Q: The target is a bacterial glutaredoxin, with this sequence: MSGITIYTKKHCSYCVQAKVLLQSKEYLFHEISLEAHPELLLEVMERSGQRTVPQIFVGNQSVGGFTELFQKISNGEFDALIQPST

The starting binder is an antibody Fv: VH: QVQLVESGGGVVRPGRSLRLSCAASGFTFSDYDMNWVRQAPGKGLEWVAYILKGTGNKYYRDSVKGRFTISRDDSKNTLYLQMNSLRTEDTAVYYCARFDGDADIETENAEMTAVWGLGTTVTVSS VL: DIVMTQSPLSLSVTPGEPASISCRSSQSRLSDYPDKALDWYLQKPGHSPQLLIYLLDVRASGVPDRFSGSGSGTEYTLKISRVEAEDVGVYYCMQNLFFTITFGQGTKLEIK

Structure prediction before any mutation:
Amino acid sequence: MSGITIYTKKHCSYCVQAKVLLQSKEYLFHEISLEAHPELLLEVMERSGQRTVPQIFVGNQSVGGFTELFQKISNGEFDALIQPST
Amino acid sequence: QVQLVESGGGVVRPGRSLRLSCAASGFTFSDYDMNWVRQAPGKGLEWVAYILKGTGNKYYRDSVKGRFTISRDDSKNTLYLQMNSLRTEDTAVYYCARFDGDADIETENAEMTAVWGLGTTVTVSS
Amino acid sequence: DIVMTQSPLSLSVTPGEPASISCRSSQSRLSDYPDKALDWYLQKPGHSPQLLIYLLDVRASGVPDRFSGSGSGTEYTLKISRVEAEDVGVYYCMQNLFFTITFGQGTKLEIK
């Protein structure tokens, strides 16, 4: 079972919207500020393949940013990522 | 320099169609969600439509659903608004707008920039 | 479905005096997370809108520090500590939430 992690920076509008979306759906998540953890920048870019925040992960799997999160929640793919495989 | 330039406005009779274009330059157009916003003469700003990067999912204000279609051509760095069945209440200046959402992961000061075009005028009258 | 209601709709201010503009959202929050997705724009006469404040209280680049934003719940405020002649125009609050954008009606600021 894998948890939700969101990587953010200050003054990032989609970072705010991603957190609002996750909270409104009652998903528990861990936020990591890249201002507080600049050593993680390269790892986040490599794991996501993107140069932007927010970046959302379920365990080791990259979801993408807010646009991708919204689409996957809307089409049901996000819940499939959270559910453990049997 | 980031720039948005609208075109395609004009004067038409009710029931007719117009297609607006917005040429983008100075940024990677395919990386951004895009919007149309309008302003009737002497009135306030009114959001019209939103199109997402990637999949191109579209969102509209209720009063234009079924009549207007937002679209984009990333190869031409161009945003479009197809306006069908125009009504007199559609008379407005139409702005192309980019509202920033994502922030660059490496930039120490992630700062939102909002970019608006100068607008193109659509007049629907008898 | 969200309506943003501004007050006053018109404001006449003596130069050097403060001004305050309110914006109220018709819909309460869906969660306890603070709603910071509120922006303020200024449209000067004959110009396209320009961003003043985003994320409730963050000034956009080049915006003087006499402009400030605040709010909680469904009520938001833009304050100008000392109005100058260049501040004339129409002020709009804007909410962007889940790819739906709503503007307030606008507040016209004039100099007495």

How does it sit on the target?

A: All structures and binding outcomes here are computational estimates, with no measurement behind them. Numbering runs sequentially along each chain; binder residues carry VH or VL, and the others belong to the target.

CDR-H3 makes backbone hydrogen bonds from VH Gly101 to Ser13 and Tyr14, and from VH Ala103 to Val53, while VH Ile105 nestles among residues including Leu34, Leu41 and Met45. VH Asp33 and VH Tyr50 hydrogen-bond to Tyr14. VL Tyr54 and CDR-L2 lie against His11, and VL Phe98 in CDR-L3 covers Val20, Leu21, Phe66 and Phe70. This design is the template until a variant scores above it.

Q: What does VH G101I+D102F+T107E, in CDR-H3, do?

A: Predicted binding is essentially unchanged, so the template stays. VH Ile101 leans on Ser13 and Tyr14 but keeps the backbone bond only to Tyr14. VH Phe102 touches Tyr14 and Thr52 as the aspartate did, and VH Glu107 retains the backbone bond to Lys9. VH Tyr50 loses its bond to Tyr14, so added packing may be offsetting lost hydrogen bonds.

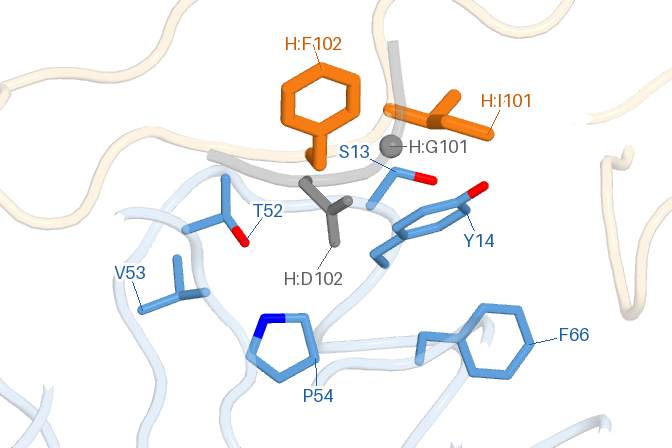
VH D102F+G101I near Ser13, Tyr14 and Thr52, with old side chains gray, new ones orange and target residues blue. Only one of the repeated predictions is pictured each time, with dashes for its possible hydrogen bonds; the text counts only contacts that most of the models share.

Q: And VL F98W, in CDR-L3?

A: It is expected to help, and becomes the template. The tryptophan keeps the backbone hydrogen bond to Gln17 and rests on Leu21, Phe66 and Phe70, though no longer on Val20. A larger ring may suit this hydrophobic surface between helices. However, contacts also shift elsewhere, with VH Asp31 bonding to the Arg51 backbone, so the cause may not be local.

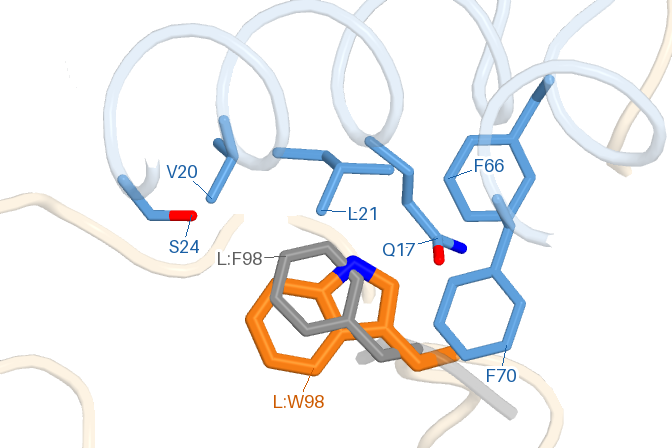
VL F98W among Gln17, Val20, Leu21, Phe66 and Phe70.

Q: What about VL V58N, in CDR-L2?

A: The modelled interface improves, and the substitution is carried forward. Asparagine lies against His11 much as valine did. Around it, VL Tyr54 gains a hydrogen bond to His11, and VH Met112 settles against His11 and Ser13. The benefit plausibly comes from this closer fit around the histidine.

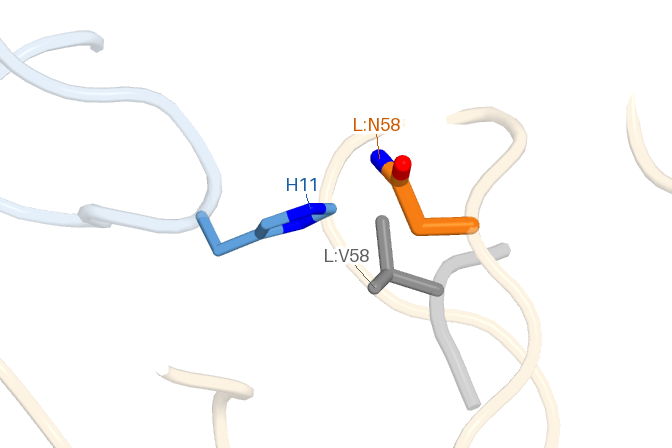
VL V58N beside His11.

Q: How does VH T107D fare in CDR-H3?

A: It scores level with the template and is not kept. Threonine and aspartate both bond to Lys9 through their backbone, which probably makes the side chain secondary. The new negative charge forms no salt bridge with the lysine.

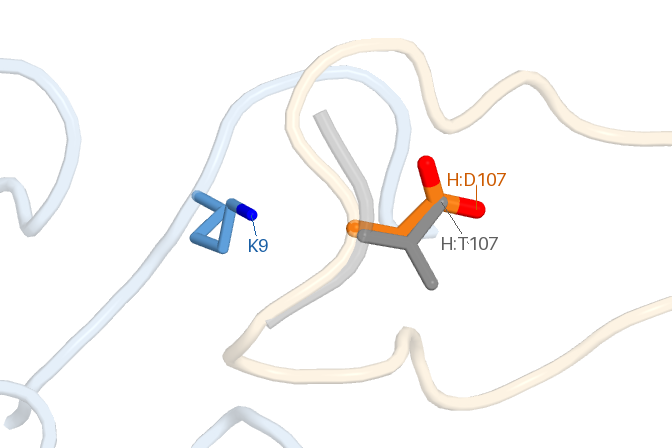
VH T107D beside Lys9.

Q: What happens with VH D33F+E106T+M112G, across CDR-H1 and CDR-H3?

A: Predicted binding is reduced. VH Phe33 touches Tyr14 without the aspartate's hydrogen bond. VH Thr106 stays on Met45 but gives up the salt bridge to Arg51. VH Gly112, having no side chain, loses the methionine's packing against His11 and Ser13, and VL Tyr54 and VL Leu55 also lose contacts with His11. Any of these could contribute, and the variant is dropped.

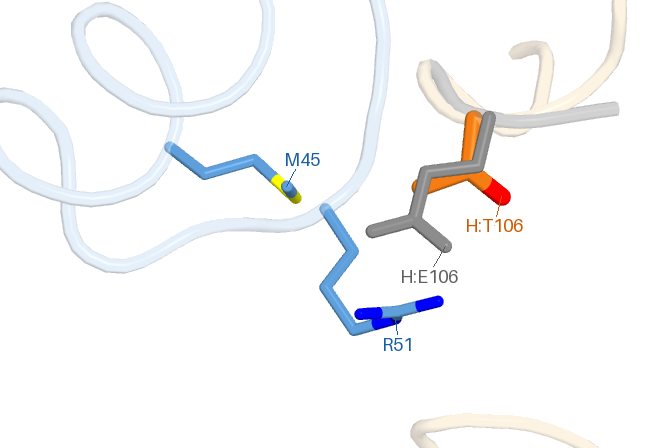
VH E106T near Met45 and Arg51.

Q: And VL W98F, which restores the phenylalanine?

A: It makes no clear difference, so tryptophan stays. Phenylalanine covers the same hydrophobic patch and keeps its own backbone bond to Gln17, but lacks the tryptophan's contact with Ser24 and its bond to the Gln17 backbone. The earlier advantage of tryptophan therefore looks uncertain, or dependent on the surrounding sequence.

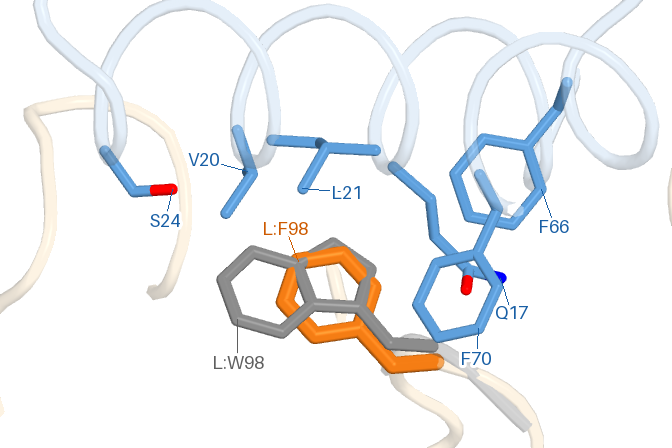
VL W98F with Gln17, Leu21, Ser24, Phe66 and Phe70.

Q: What does VH D33I do on its own?

A: It is expected to be a much weaker binder. Isoleucine rests against Tyr14, but its side chain cannot hydrogen-bond. VH Gly101 also loses its backbone bonds to Ser13 and Tyr14, and VH Met112 leaves His11. This suggests that the aspartate, which is retained, helps seat CDR-H3 as well as engaging the tyrosine.

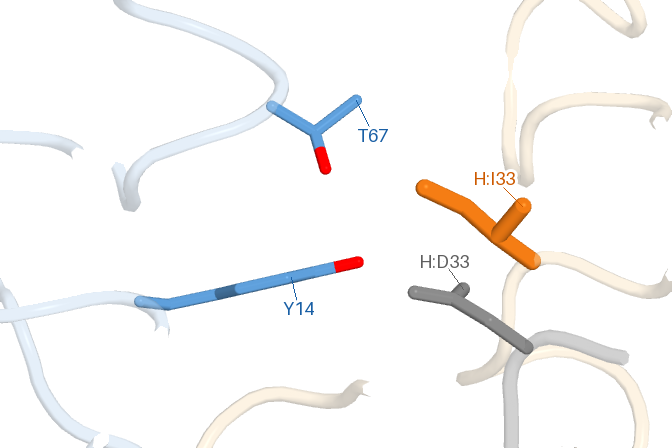
VH D33I near Tyr14 and Thr67.

Q: How about VH I105M, in CDR-H3?

A: The prediction hardly moves, and isoleucine remains. Methionine preserves the backbone bonds to Lys9 and Arg51 and occupies the same site by Leu34, Leu41 and Met45, trading Val53 for Val44 and Gln55. The site appears to accept either a branched or a flexible hydrophobic side chain.

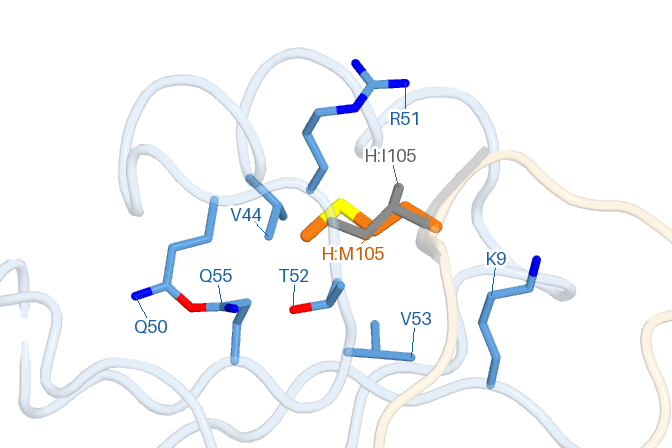
VH I105M with Lys9, Val44, Arg51, Val53 and Gln55.

Q: And the framework substitution VL Y54N?

A: This scores below the template and is set aside. Tyrosine both lies against His11 and hydrogen-bonds to it, whereas asparagine makes no lasting contact with the target. VH Met112 also slips off Ser13. Asparagine is probably too short, so polarity alone cannot replace the ring's reach.

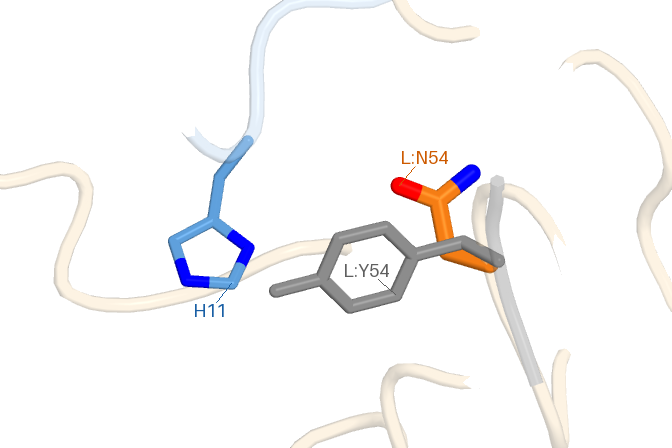
VL Y54N beside His11.

Q: What comes of VH E111Q, in CDR-H3?

A: Predicted binding stays about the same, as does the template. Glutamate and glutamine both only graze His11, so the charge at this peripheral position seems to matter little. A salt bridge appears between VH Asp104 and Arg51, without evident benefit.

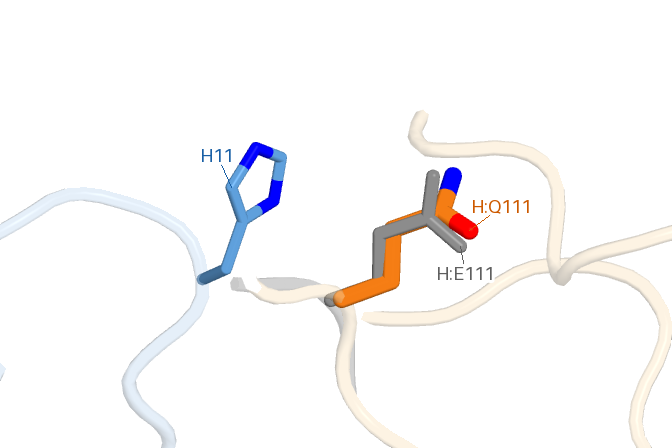
VH E111Q near His11.

Q: What about VH D104Y in CDR-H3, with VL N96Q+W98Y in CDR-L3?

A: The variant scores on a par with the template and is not adopted. VH Tyr104 keeps the backbone bond to Lys9 and adds contact with Thr52. Both VL positions keep their backbone bonds to Gln17, while VL Tyr98 covers the hydrophobic patch and hydrogen-bonds to Ser24. Preserving the main-chain contacts and an aromatic ring may explain the tolerance.

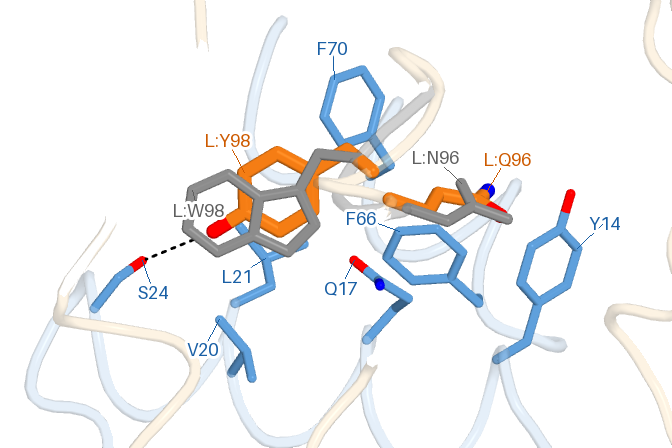
VL W98Y+N96Q near Gln17, Val20, Leu21, Ser24 and Phe70.

Q: And VH D33N, with VL Y33F+K36T in CDR-L1?

A: Together they are expected to hurt, so none is kept. VH Asn33 still hydrogen-bonds to Tyr14 and adds Thr67. VL Phe33 stays on Gln23 and reaches Ser24, and VL Thr36, like the lysine, just brushes Val16. The losses lie elsewhere: VH Met112 leaves His11 and Ser13, and VL Tyr54 loses its bond to His11. That loosening may be responsible, but it cannot be assigned to one substitution.

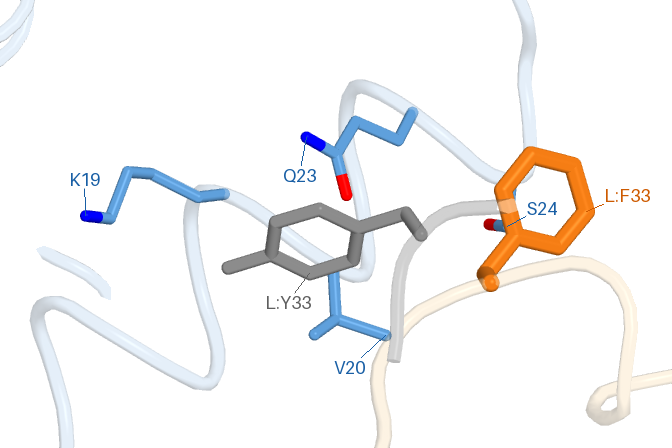
VL Y33F near Lys19, Val20, Gln23 and Ser24.

Q: How does VH D33Y+Y59V with VL Y33T compare?

A: The modelled interface deteriorates sharply, and the template stands. VH Tyr33 replaces the hydrogen bond to Tyr14 with packing. VH Val59 in CDR-H2 is as marginal to Phe70 as the tyrosine was. VL Thr33 lets go of Gln23, and VL Trp98 loses its bonds to Gln17. The result fits the cost of replacing VH Asp33 alone, although the other substitutions may add to it.

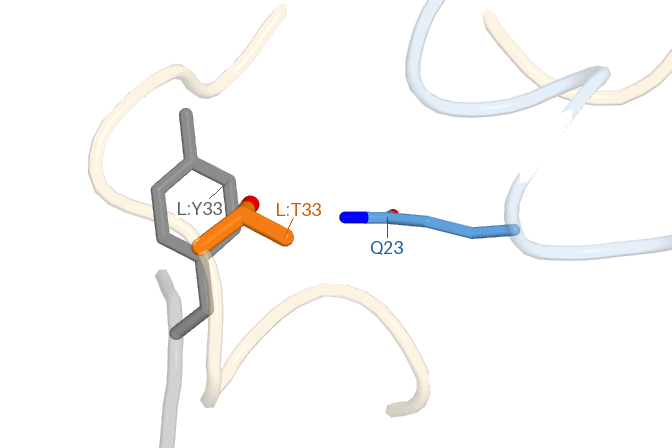
VL Y33T beside Gln23, with the old binder laid onto the new pose.

Q: What does VH G101L do?

A: It scores below the template, so glycine stays. Leucine keeps the backbone bonds to Ser13 and Tyr14 and adds packing against both, while VL Leu97 loses touch with Val20. These contacts do not readily explain the decline. Strain in the loop is possible, though isoleucine was tolerated here alongside other substitutions.

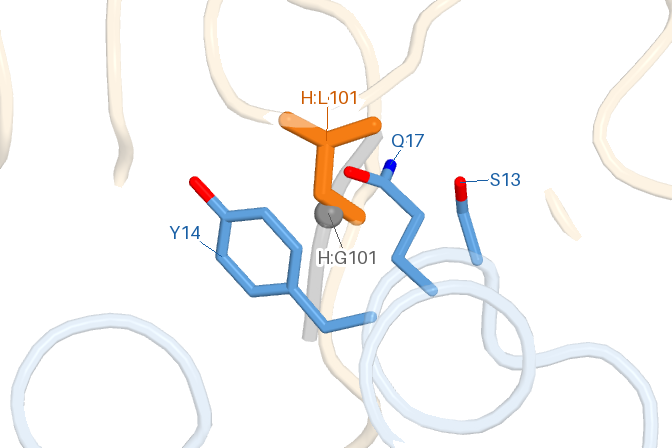
VH G101L near Ser13, Tyr14 and Gln17.

Q: And the charge reversal VH E106K?

A: No real change in binding is predicted, and glutamate is retained. Lysine still lies along Met45, but the salt bridge to Arg51 gives way to neighbouring positive charges. That bridge apparently contributes little, as is common for ion pairs exposed to water.

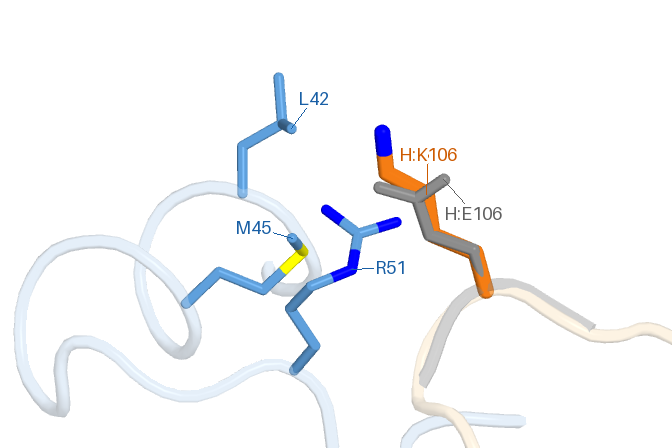
VH E106K near Leu42, Met45 and Arg51.

Q: What happens when VH T107D accompanies VL P34A+A37L, in CDR-L1?

A: This variant is expected to be a stronger binder and becomes the template. VL Ala34 meets Val20, where proline had no stable contact. VL Leu37 presses against Val16 and Gln17, where alanine only skimmed Val16. VH Asp107 keeps the backbone bond to Lys9. Since VH T107D was neutral alone, better CDR-L1 packing on this helix is the likelier cause, though the VL substitutions cannot be separated.

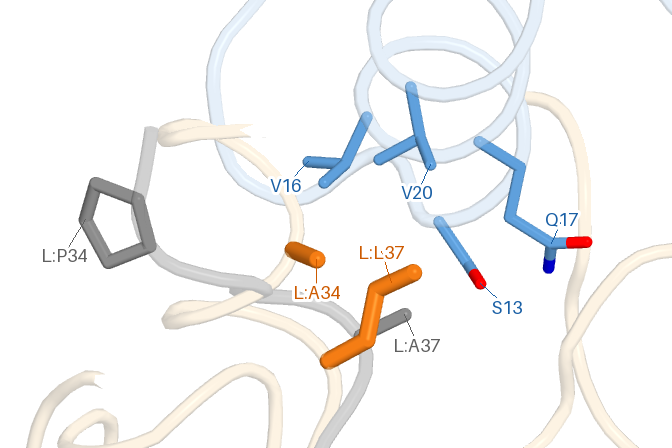
VL A37L+P34A near Ser13, Val16, Gln17 and Val20.

Q: And VH G101R on that template?

A: Predicted binding falls, and the substitution is discarded. The backbone bonds that glycine made to Ser13 and Tyr14 disappear, leaving arginine in only glancing contact with them and Thr52. VH Asp104 also loses its backbone bond to Lys9. The long, charged side chain seems to unseat this stretch of CDR-H3.

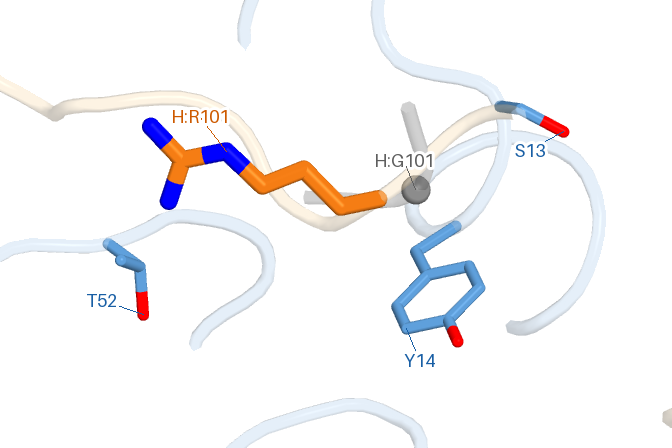
VH G101R near Ser13, Tyr14 and Thr52.

Q: Which design comes out best overall?

A: The one carrying VH T107D and VL P34A+A37L+V58N+F98W. It scores far above the starting design, and its interface is predicted with confidence. Its sequence is: VH: QVQLVESGGGVVRPGRSLRLSCAASGFTFSDYDMNWVRQAPGKGLEWVAYILKGTGNKYYRDSVKGRFTISRDDSKNTLYLQMNSLRTEDTAVYYCARFDGDADIEDENAEMTAVWGLGTTVTVSS VL: DIVMTQSPLSLSVTPGEPASISCRSSQSRLSDYADKLLDWYLQKPGHSPQLLIYLLDNRASGVPDRFSGSGSGTEYTLKISRVEAEDVGVYYCMQNLWFTITFGQGTKLEIK

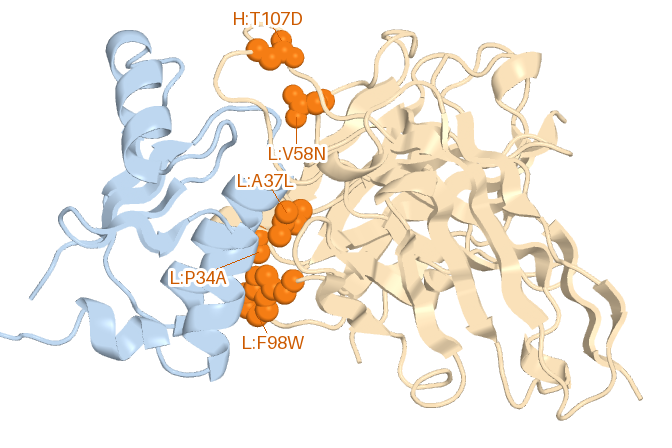
The final complex, with the target pale blue, the binder pale orange and side chains that differ from the start as orange spheres.

Q: So what does this target want from a binder?

A: The predictions favor a CDR-H3 whose backbone bonds to Lys9, Ser13, Tyr14, Arg51 and Val53, with glycine at VH 101 and a hydrophobic isoleucine or methionine at VH 105. Beside Tyr14 they favor VH Asp33: every variant replacing it scores lower, although only isoleucine is tested alone.

Around His11, the preferred arrangement is VL Tyr54 and VL Asn58, with VH Met112 packed alongside. The patch of Val20, Leu21, Phe66 and Phe70 suits an aromatic ring at VL 98, with no consistent advantage for tryptophan. Along the helix bearing Val16 and Val20, VL Ala34 and VL Leu37 are favored as a pair.

Charge appears negotiable at VH 106, 107 and 111. The changes to avoid, on these predictions, are hydrophobic replacements for VH Asp33, leucine or arginine at VH 101, and substitutions that loosen the contacts around His11.